Point mutations in a nanobody directed at the HopJ effector

The target was the bacterial type III effector protein HopJ, with the sequence: MTAETKDLTAFLTHINRALTEVEFEQTMAVIEHNYDYTPTAFKNGDTENEAGTNAGSCKIFAFAQLNNLSESTTLALFGKYYREDVLGNPEGDDHANIRNFIEYGWNGIKFDGQALTAKA

The starting nanobody, numbered sequentially along its chain, was: EVQLVESGGGVVQPGGSLRLSCAASGFIFSLAILYWYRQAAGIERELIASIGFRGIIDYVDSVKGRFTISRDNSENTMYLQMNSLRAEDTGLYYCTALVASQDPRNRKSYEYWGQGTLVTVSS

The predicted pose of the binder on its target:
């Protein structure tokens, strides 16, 4: 994977053209390339996430807030966890952070601190 | 057999309105996430609006306040109401559906595309 495929602007342009082509591992790579992560506690609707738990969700929600992403785009960043595991089992109870974000949206998200800091 | 059929495109003057429809068959419409894309000549397609099965609606900035996406699950139809049309809205408009298998042993998702309906905004 080249530095350009991990470039923040290129990634954000790509997902606006092809939401269903986003994969979770790609999202993680872009975040890790562009930001320093600090494990941070956050609330997501009915789910309380302690610092150091659910790192993927912590990173995705922090990244999406920093880049002003819509709820729909934010869900797409979870890749197959959203579009297959959750969408294919709408009555399930796995992936609590995805399922709570579907129900509560951005109104349900509250961070106790800053999970992502842009790299210089 | 999955089908998505767009209609309602046409030629209008700037400031005019059009309502696009997308009639769907061959999948459980109420569980699908539905999208509108548009493609201007010589440019890659762009997502312009989405509507989830639980009501999450989203728009790109360039259409917010002018376009309204909706769905009617009883008619298996998605709509795009386009108001205050501008020349840059000219393009081929596609409806798409993201559908997941409901088989607990084999969770796969599929994206289906319509053929498109042409919208031309000319002065």
């Amino acid at each position: 994977m080249t530095a350009e495929t991990k470039d923040l602007t290129a990634f954000l342009t790509h997902i606006n053209r092809a939401l269903t082509e986003v994969e979770f591992e790609q999202t993680m790579a872009v975040i890790e390339h562009n930001y320093d992560y600090t494990p941070t506690a956050f609330k997501n609707g009915d789910t309380e996430n302690e610092a150091g738990t659910n790192a993927g969700s912590c990173k995705i929600f922090a990244f999406a807030q920093l880049n002003n992403l819509s709820e729909s785009t934010t869900l797409a960043l979870f890749g197959k966890y959203y579009r297959e595991d959750v969408l294919g089992n709408p009555e399930g109870d796995d992936h609590a952070n995805i399922r709570n974000f579907i129900e509560y949206g951005w109104n349900g998200i509250k961070f106790d601190g800053q999970a992502l800091t842009a790299k210089a | 057999e999955v089908q998505l059929v767009e209609s309602g495109g046409g030629v209008v003057q700037p400031g005019g309105s059009l309502r696009l429809s997308c009639a769907a068959s061959g999948f459980i419409f109420s569980l699908a996430i539905l999208y509108w894309y548009r493609q201007a000549a010589g440019i890659e397609r762009e997502l312009i609006a989405s509507i989830g099965f639980r009501g999450i609606i989203d728009y790109v900035d360039s259409v917010k306040g002018r376009f309204t996406i909706s769905r009617d699950n009883s008619e298996n139809t998605m709509y795009l109401q386009m108001n205050s049309l501008r020349a840059e809205d000219t393009g081929l408009y596609y409806c798409t559906a993201l559908v997941a298998s409901q088989d607990p042993r084999n969770r796969k998702s599929y994206e289906y595309w319509g053929q498109g309906t042409l919208v031309t905004v000319s002065s």

Every structure and binding outcome described here was predicted by computation, and none was measured.

1. The first step made Ser109→Arg in the binder's CDR3. Judged against the starting design, which served as the baseline, the variant's predicted hold on the target was far looser. Ser109 had rested against target Arg83 and made a backbone hydrogen bond to Glu84, whereas the arginine variant could not be placed reliably. A long, positive side chain may have been hard to accommodate beside Arg83. The serine was kept.

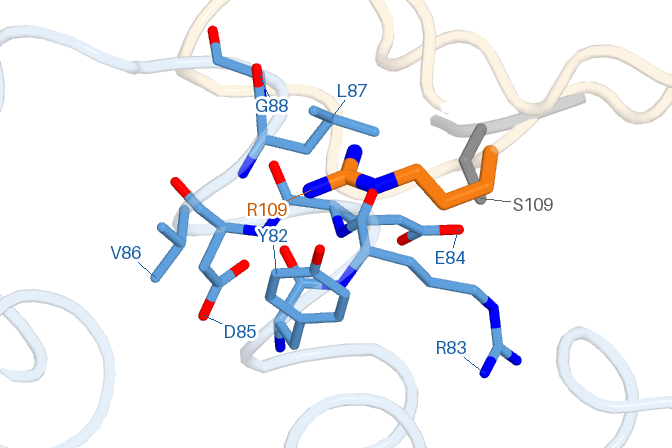
Ser109→Arg is laid onto the earlier design's pose, with the old side chain in gray, the new one in orange and target residues Tyr82 to Gly88 in blue. Dashes in these pictures mark polar contacts in a single prediction; the text counts only contacts that most of the models share.

2. With Gln102→Leu in CDR3, the modelled interaction lost a great deal of strength against the baseline. The glutamine had hydrogen-bonded to the backbone of target Leu87 and lain against Gly88. Leucine has no polar group to make that bond, which may explain why no dependable binding mode emerged. The mutation was discarded.

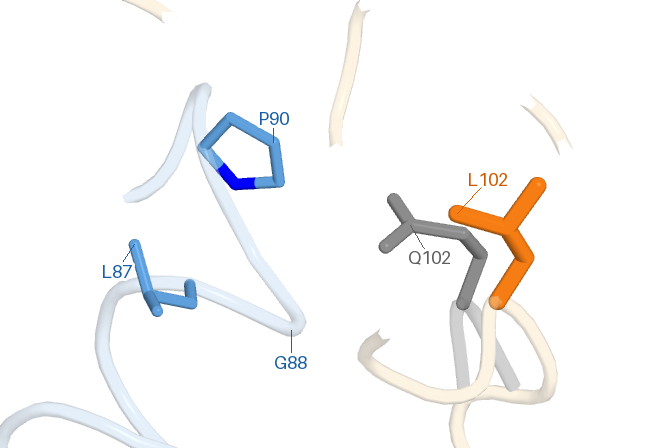
Gln102→Leu is shown with target Leu87, Gly88 and Pro90.

3. The Arg107→Ile variant, also in CDR3, was predicted to perform far worse against the target than the baseline. Arg107 had packed against target Gly88 and Asn89 and donated a hydrogen bond to the Gly88 backbone. The variant's position was uncertain, plausibly because a short, branched hydrocarbon offered neither the reach nor the polarity of arginine. It was not retained.

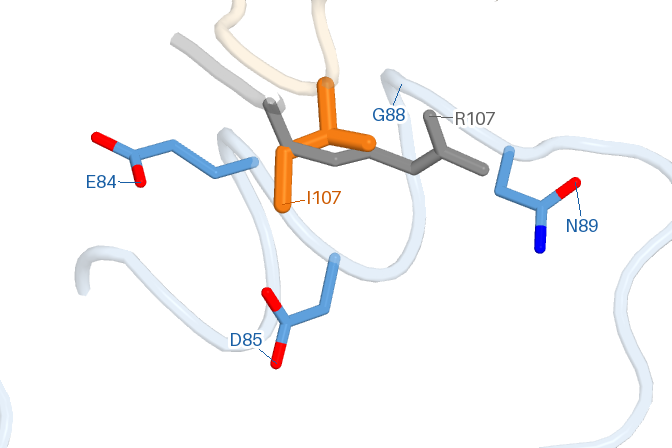
Arg107→Ile is shown with target Glu84, Asp85, Gly88 and Asn89.

4. Had Asp58→Thr been adopted in CDR2, the target would have been held much more weakly, according to the prediction. Asp58 had hydrogen-bonded to target Ser70 and touched both Ser70 and Ser72, but threonine yielded no well-defined complex. A carboxylate is a strong acceptor for serine hydroxyls, and the neutral, branched threonine was probably a poor substitute.

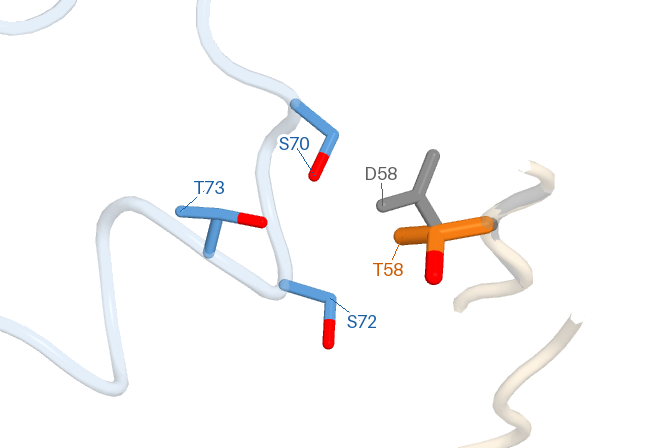
Asp58→Thr is laid onto the earlier design's pose beside target Ser70, Ser72 and Thr73.

5. According to the model, Ser50→Lys in CDR2 likely diminished binding severely. The small serine had formed a hydrogen bond with target Ser72, while the lysine variant could not be positioned with confidence. Lysine's length and charge may have been too much for this closely fitting site, and the baseline stood.

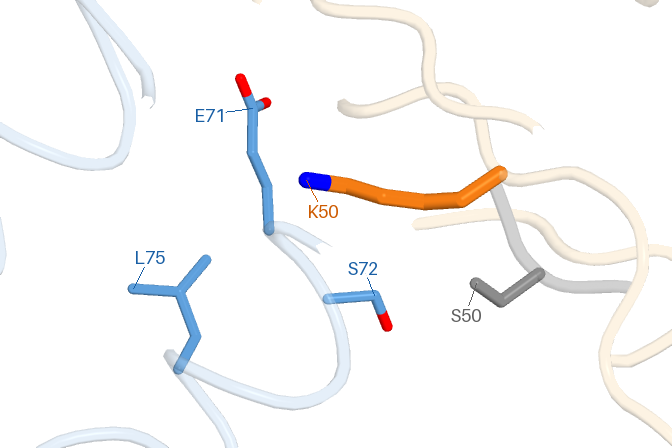
Ser50→Lys is shown with target Glu71, Ser72 and Leu75.

6. Judged against the baseline, the Ser109→Gly variant's computed hold was far looser. The serine's contacts with target Arg83 and Glu84 gave way to an unresolved arrangement. Glycine may have removed the packing against Arg83 or made CDR3 too flexible. Together with step 1, this suggested a need for a small side chain, and serine remained.

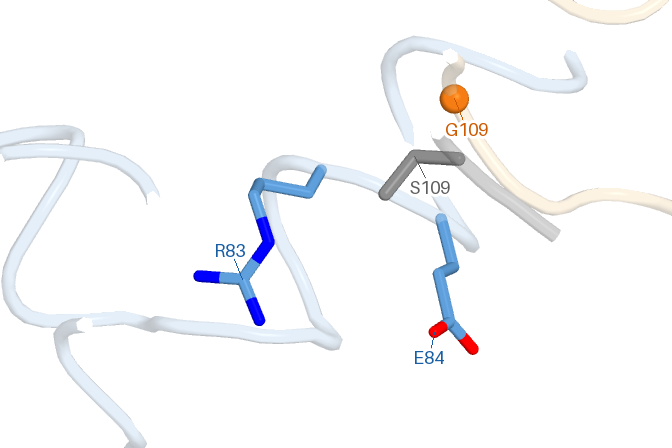
Ser109→Gly is shown with target Arg83 and Glu84.

7. With Glu111→Pro near the end of CDR3, the predicted interaction lost much of the baseline's strength. Glu111 had both packed against and hydrogen-bonded to target Thr20, and no reliable complex was found with proline. Its ring cannot supply that bond and may also have distorted the backbone. The mutation was dropped.

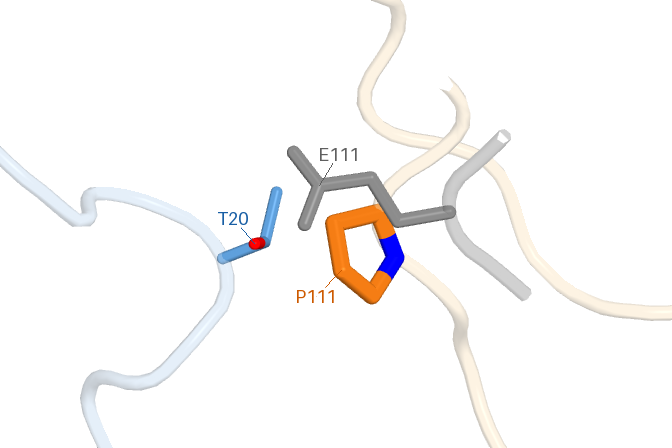
Glu111→Pro is shown with target Thr20.

8. The Ile33→Phe variant, in CDR1, performed far worse than the baseline in the computation. Ile33 had sat against target Tyr82 and Leu87, whereas the variant had no clear placement. Both side chains are hydrophobic, so the size and shape of the aromatic ring were the likelier difficulty. Phenylalanine was not carried forward.

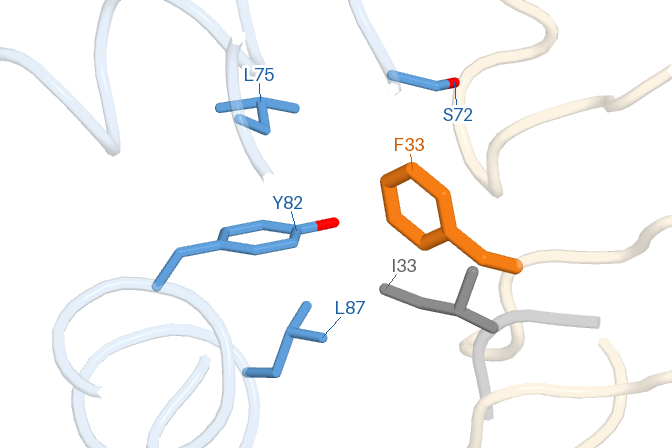
Ile33→Phe is shown with target Ser72, Leu75, Tyr82 and Leu87.

9. With Ser101→Asn in CDR3, the target was expected to be held more tightly. Serine and asparagine alike only grazed target Gly88, so contacts at this position did not explain the gain. Elsewhere, binder Tyr35 gained packing against target Thr20 and binder Phe53 against target Ile102, while binder Glu44 lost its packing against target Arg17. The effect may therefore have been indirect. This variant became the baseline.

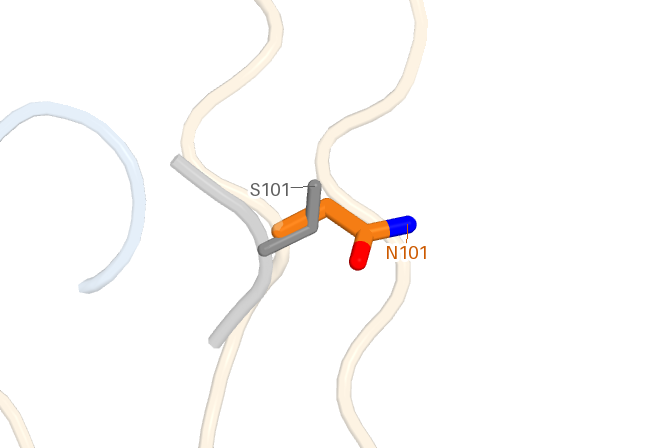
Ser101→Asn is shown with no target residue close enough to be drawn.

10. According to the model, Gln102→Arg likely diminished binding relative to the new baseline. The glutamine's hydrogen bond to the target Leu87 backbone and its packing against Gly88 gave way to glancing contacts with Gly88 and Pro90. Binder Arg107 also lost its bond to the Gly88 backbone. Polarity alone seemed insufficient without the geometry of the amide, and glutamine was kept.

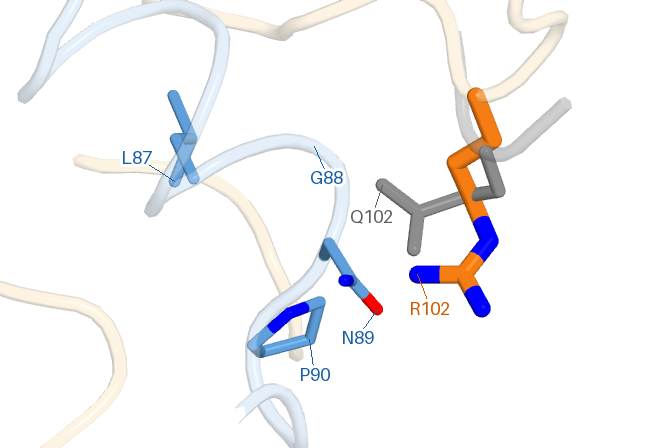
Gln102→Arg is shown with target Leu87, Gly88, Asn89 and Pro90.

11. Judged against the baseline, the Arg107→Leu variant's predicted hold was far looser. Arg107 had lain along target Glu84, Gly88 and Asn89 and bonded to the Gly88 backbone, but the leucine variant gave no trustworthy arrangement. Like isoleucine, leucine seemed ill suited to this polar, partly acidic surface, and it was set aside.

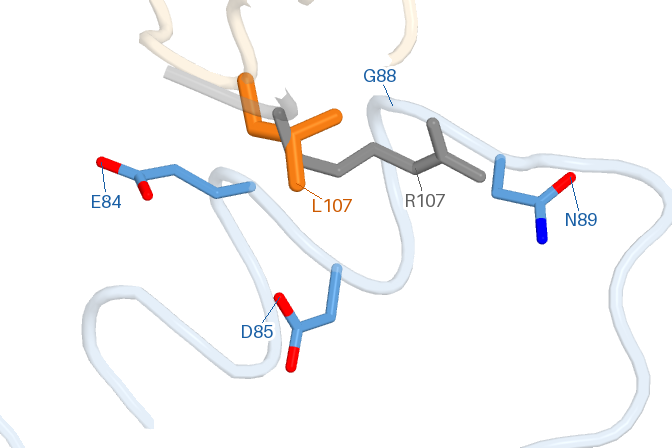
Arg107→Leu is shown with target Glu84, Asp85, Gly88 and Asn89.

12. With Ile33→Asp in CDR1, the modelled interaction gained a great deal of strength over the baseline. Isoleucine had only packed against target Tyr82 and Leu87. Aspartate gave up the Leu87 contact but stayed against Tyr82 and formed a hydrogen bond with it. A tyrosine hydroxyl pairs well with a carboxylate, so a compact acceptor probably suited this site better than either isoleucine or phenylalanine. Asp33 joined Asn101 in the baseline.

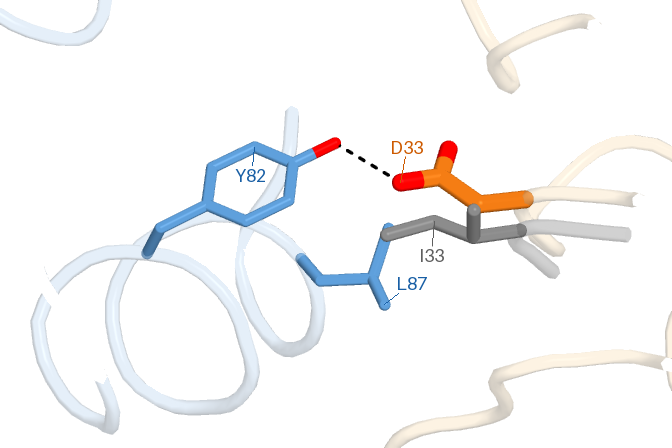
Ile33→Asp is shown with target Tyr82 and Leu87.

13. The Arg54→Ile variant, in CDR2, was predicted to perform far worse than the baseline. Arg54 had made a salt bridge with target Glu91, hydrogen-bonded to the Pro90 backbone and leaned on Ile102. With isoleucine, the binding mode was left in doubt, presumably because a hydrocarbon could replace neither polar interaction. Arginine was retained.

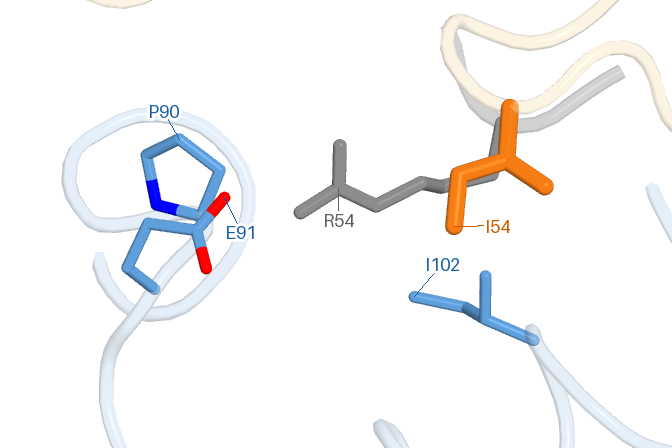
Arg54→Ile is laid onto the earlier design's pose beside target Pro90, Glu91 and Ile102.

14. With Arg107→Leu, now made on the baseline carrying Asp33, the target was expected to be held much more weakly. Arginine had packed against target Glu84, Gly88 and Asn89, and leucine kept only the first two. Binder Ser109 also lost a hydrogen bond and packing with Glu84. Since Arg107 showed no bond to Gly88 in this baseline, its value probably lay in its reach and charge as well. The mutation was again rejected.

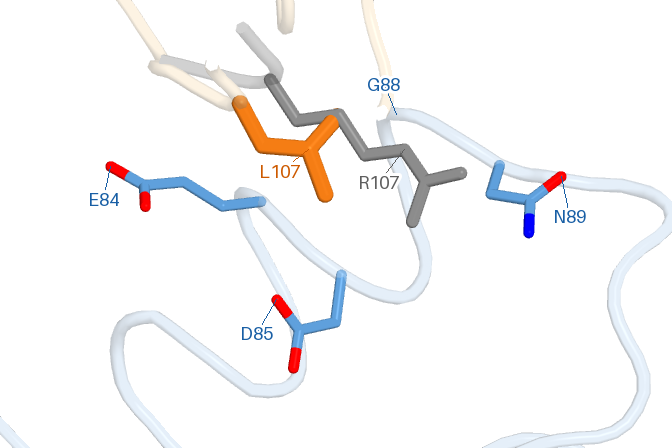
Arg107→Leu is shown beside target Glu84, Asp85, Gly88 and Asn89.

15. According to the model, Gln102→Val likely diminished binding. Valine lost the hydrogen bond to the target Leu87 backbone and merely brushed Gly88, while binder Arg107 ceased to pack against target Glu84. As with leucine and arginine, the result suggested that glutamine had the length and donor group to meet this backbone, and it stayed.

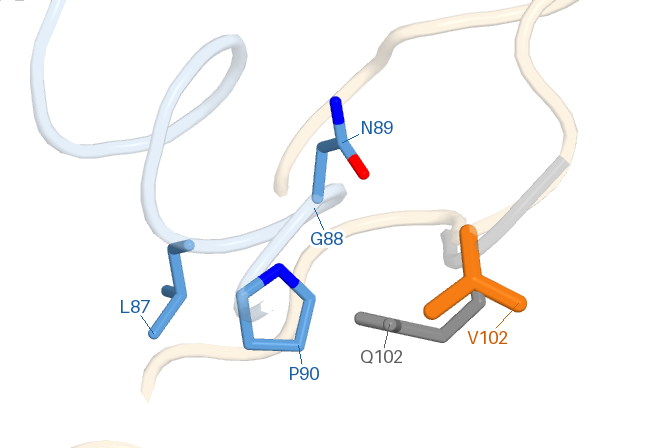
Gln102→Val is shown with target Leu87, Gly88, Asn89 and Pro90.

16. Judged against the baseline, the Ser109→Ala variant's predicted hold was neither appreciably firmer nor looser. Alanine kept the packing against target Arg83 but lost serine's packing and hydrogen bonds with Glu84. Those contacts thus appeared dispensable, making their loss an unlikely sole cause of the result in step 14. Set beside arginine and glycine, alanine pointed to a small side chain against Arg83 as the main requirement. The baseline kept serine.

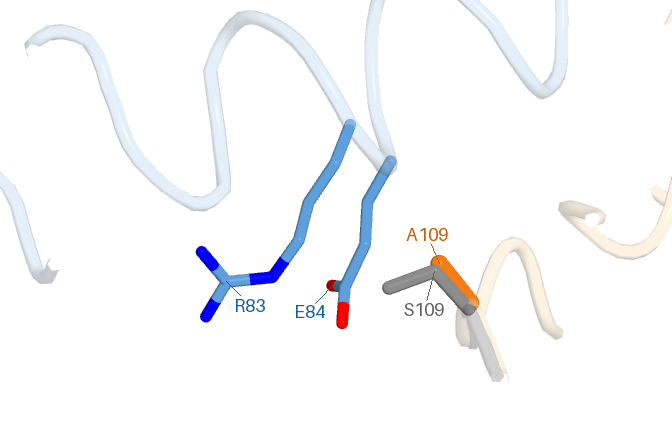
Ser109→Ala is shown with target Arg83 and Glu84.

17. With Gly52→Leu in CDR2, the computed interaction gained strength over the baseline. Glycine had made no consistent contact with the target, whereas leucine packed against Ser72. Binder Ser50 lost its hydrogen bond to that same target serine, so filling unused space apparently outweighed the bond. This also suggested that step 5 reflected lysine's bulk or charge more than a missing hydroxyl. Leu52 was adopted.

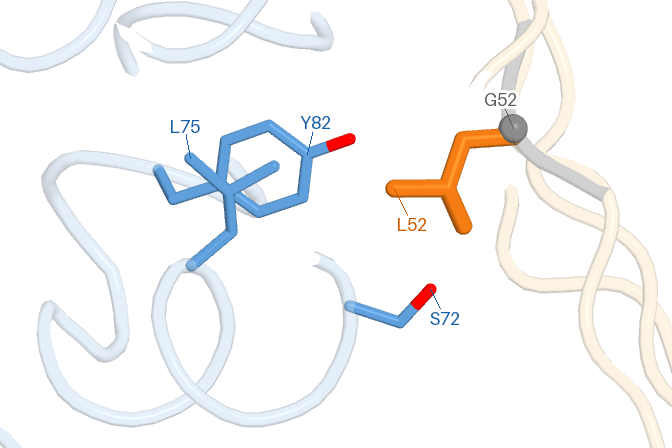
Gly52→Leu is shown with target Ser72, Leu75 and Tyr82.

The best design overall combined Ile33→Asp, Gly52→Leu and Ser101→Asn. It was predicted to bind far better than the starting nanobody, and its interface was modelled with confidence.

Its sequence was: EVQLVESGGGVVQPGGSLRLSCAASGFIFSLADLYWYRQAAGIERELIASILFRGIIDYVDSVKGRFTISRDNSENTMYLQMNSLRAEDTGLYYCTALVANQDPRNRKSYEYWGQGTLVTVSS

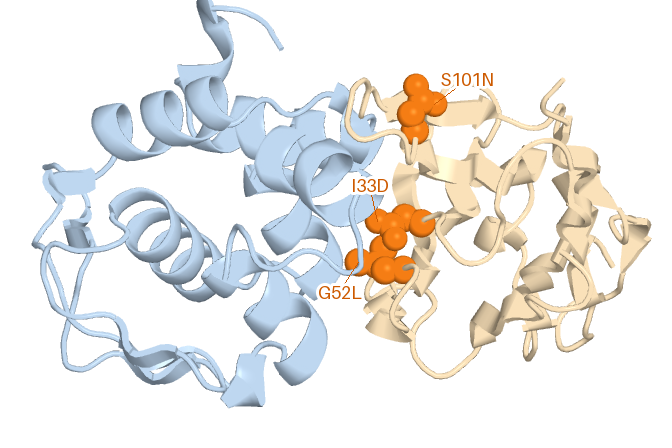
The whole final complex is shown with the target in pale blue, the binder in pale orange and the side chains that differ from the start as orange spheres.

Taken together, the predictions favored a binder that met the target's Tyr82 to Glu91 stretch with well-placed polar side chains. These were a compact acceptor at binder position 33 for Tyr82, glutamine at 102 for the Leu87 backbone, arginine at 107 along Glu84, Gly88 and Asn89, and arginine at 54 for Pro90 and Glu91. Position 109 called for a small residue, serine or alanine, against target Arg83. Beyond that stretch, the predictions favored aspartate at 58 beside target Ser70 and Ser72, leucine at 52 against Ser72, and glutamate at 111 for Thr20. Asparagine at 101 was also preferred, though no direct contact accounted for it.

Hydrophobic packing in the final model came also from binder Leu31, Phe53, Leu98 and Ala100 around target Leu87 and Pro90, from binder Tyr35 on target Leu19, and from binder Ile56 on target Ile102. Framework Glu44 added a salt bridge to target Arg17. These binder positions were never varied, so their preferences remained untested.

The predictions disfavored an aromatic ring at 33, long positive side chains at 50 and 109, glycine at 109, proline at 111, threonine at 58 and arginine at 102. They also went against aliphatic replacements at 54, 102 and 107. Added hydrophobic bulk was favored only at position 52, where there had been no side chain to displace.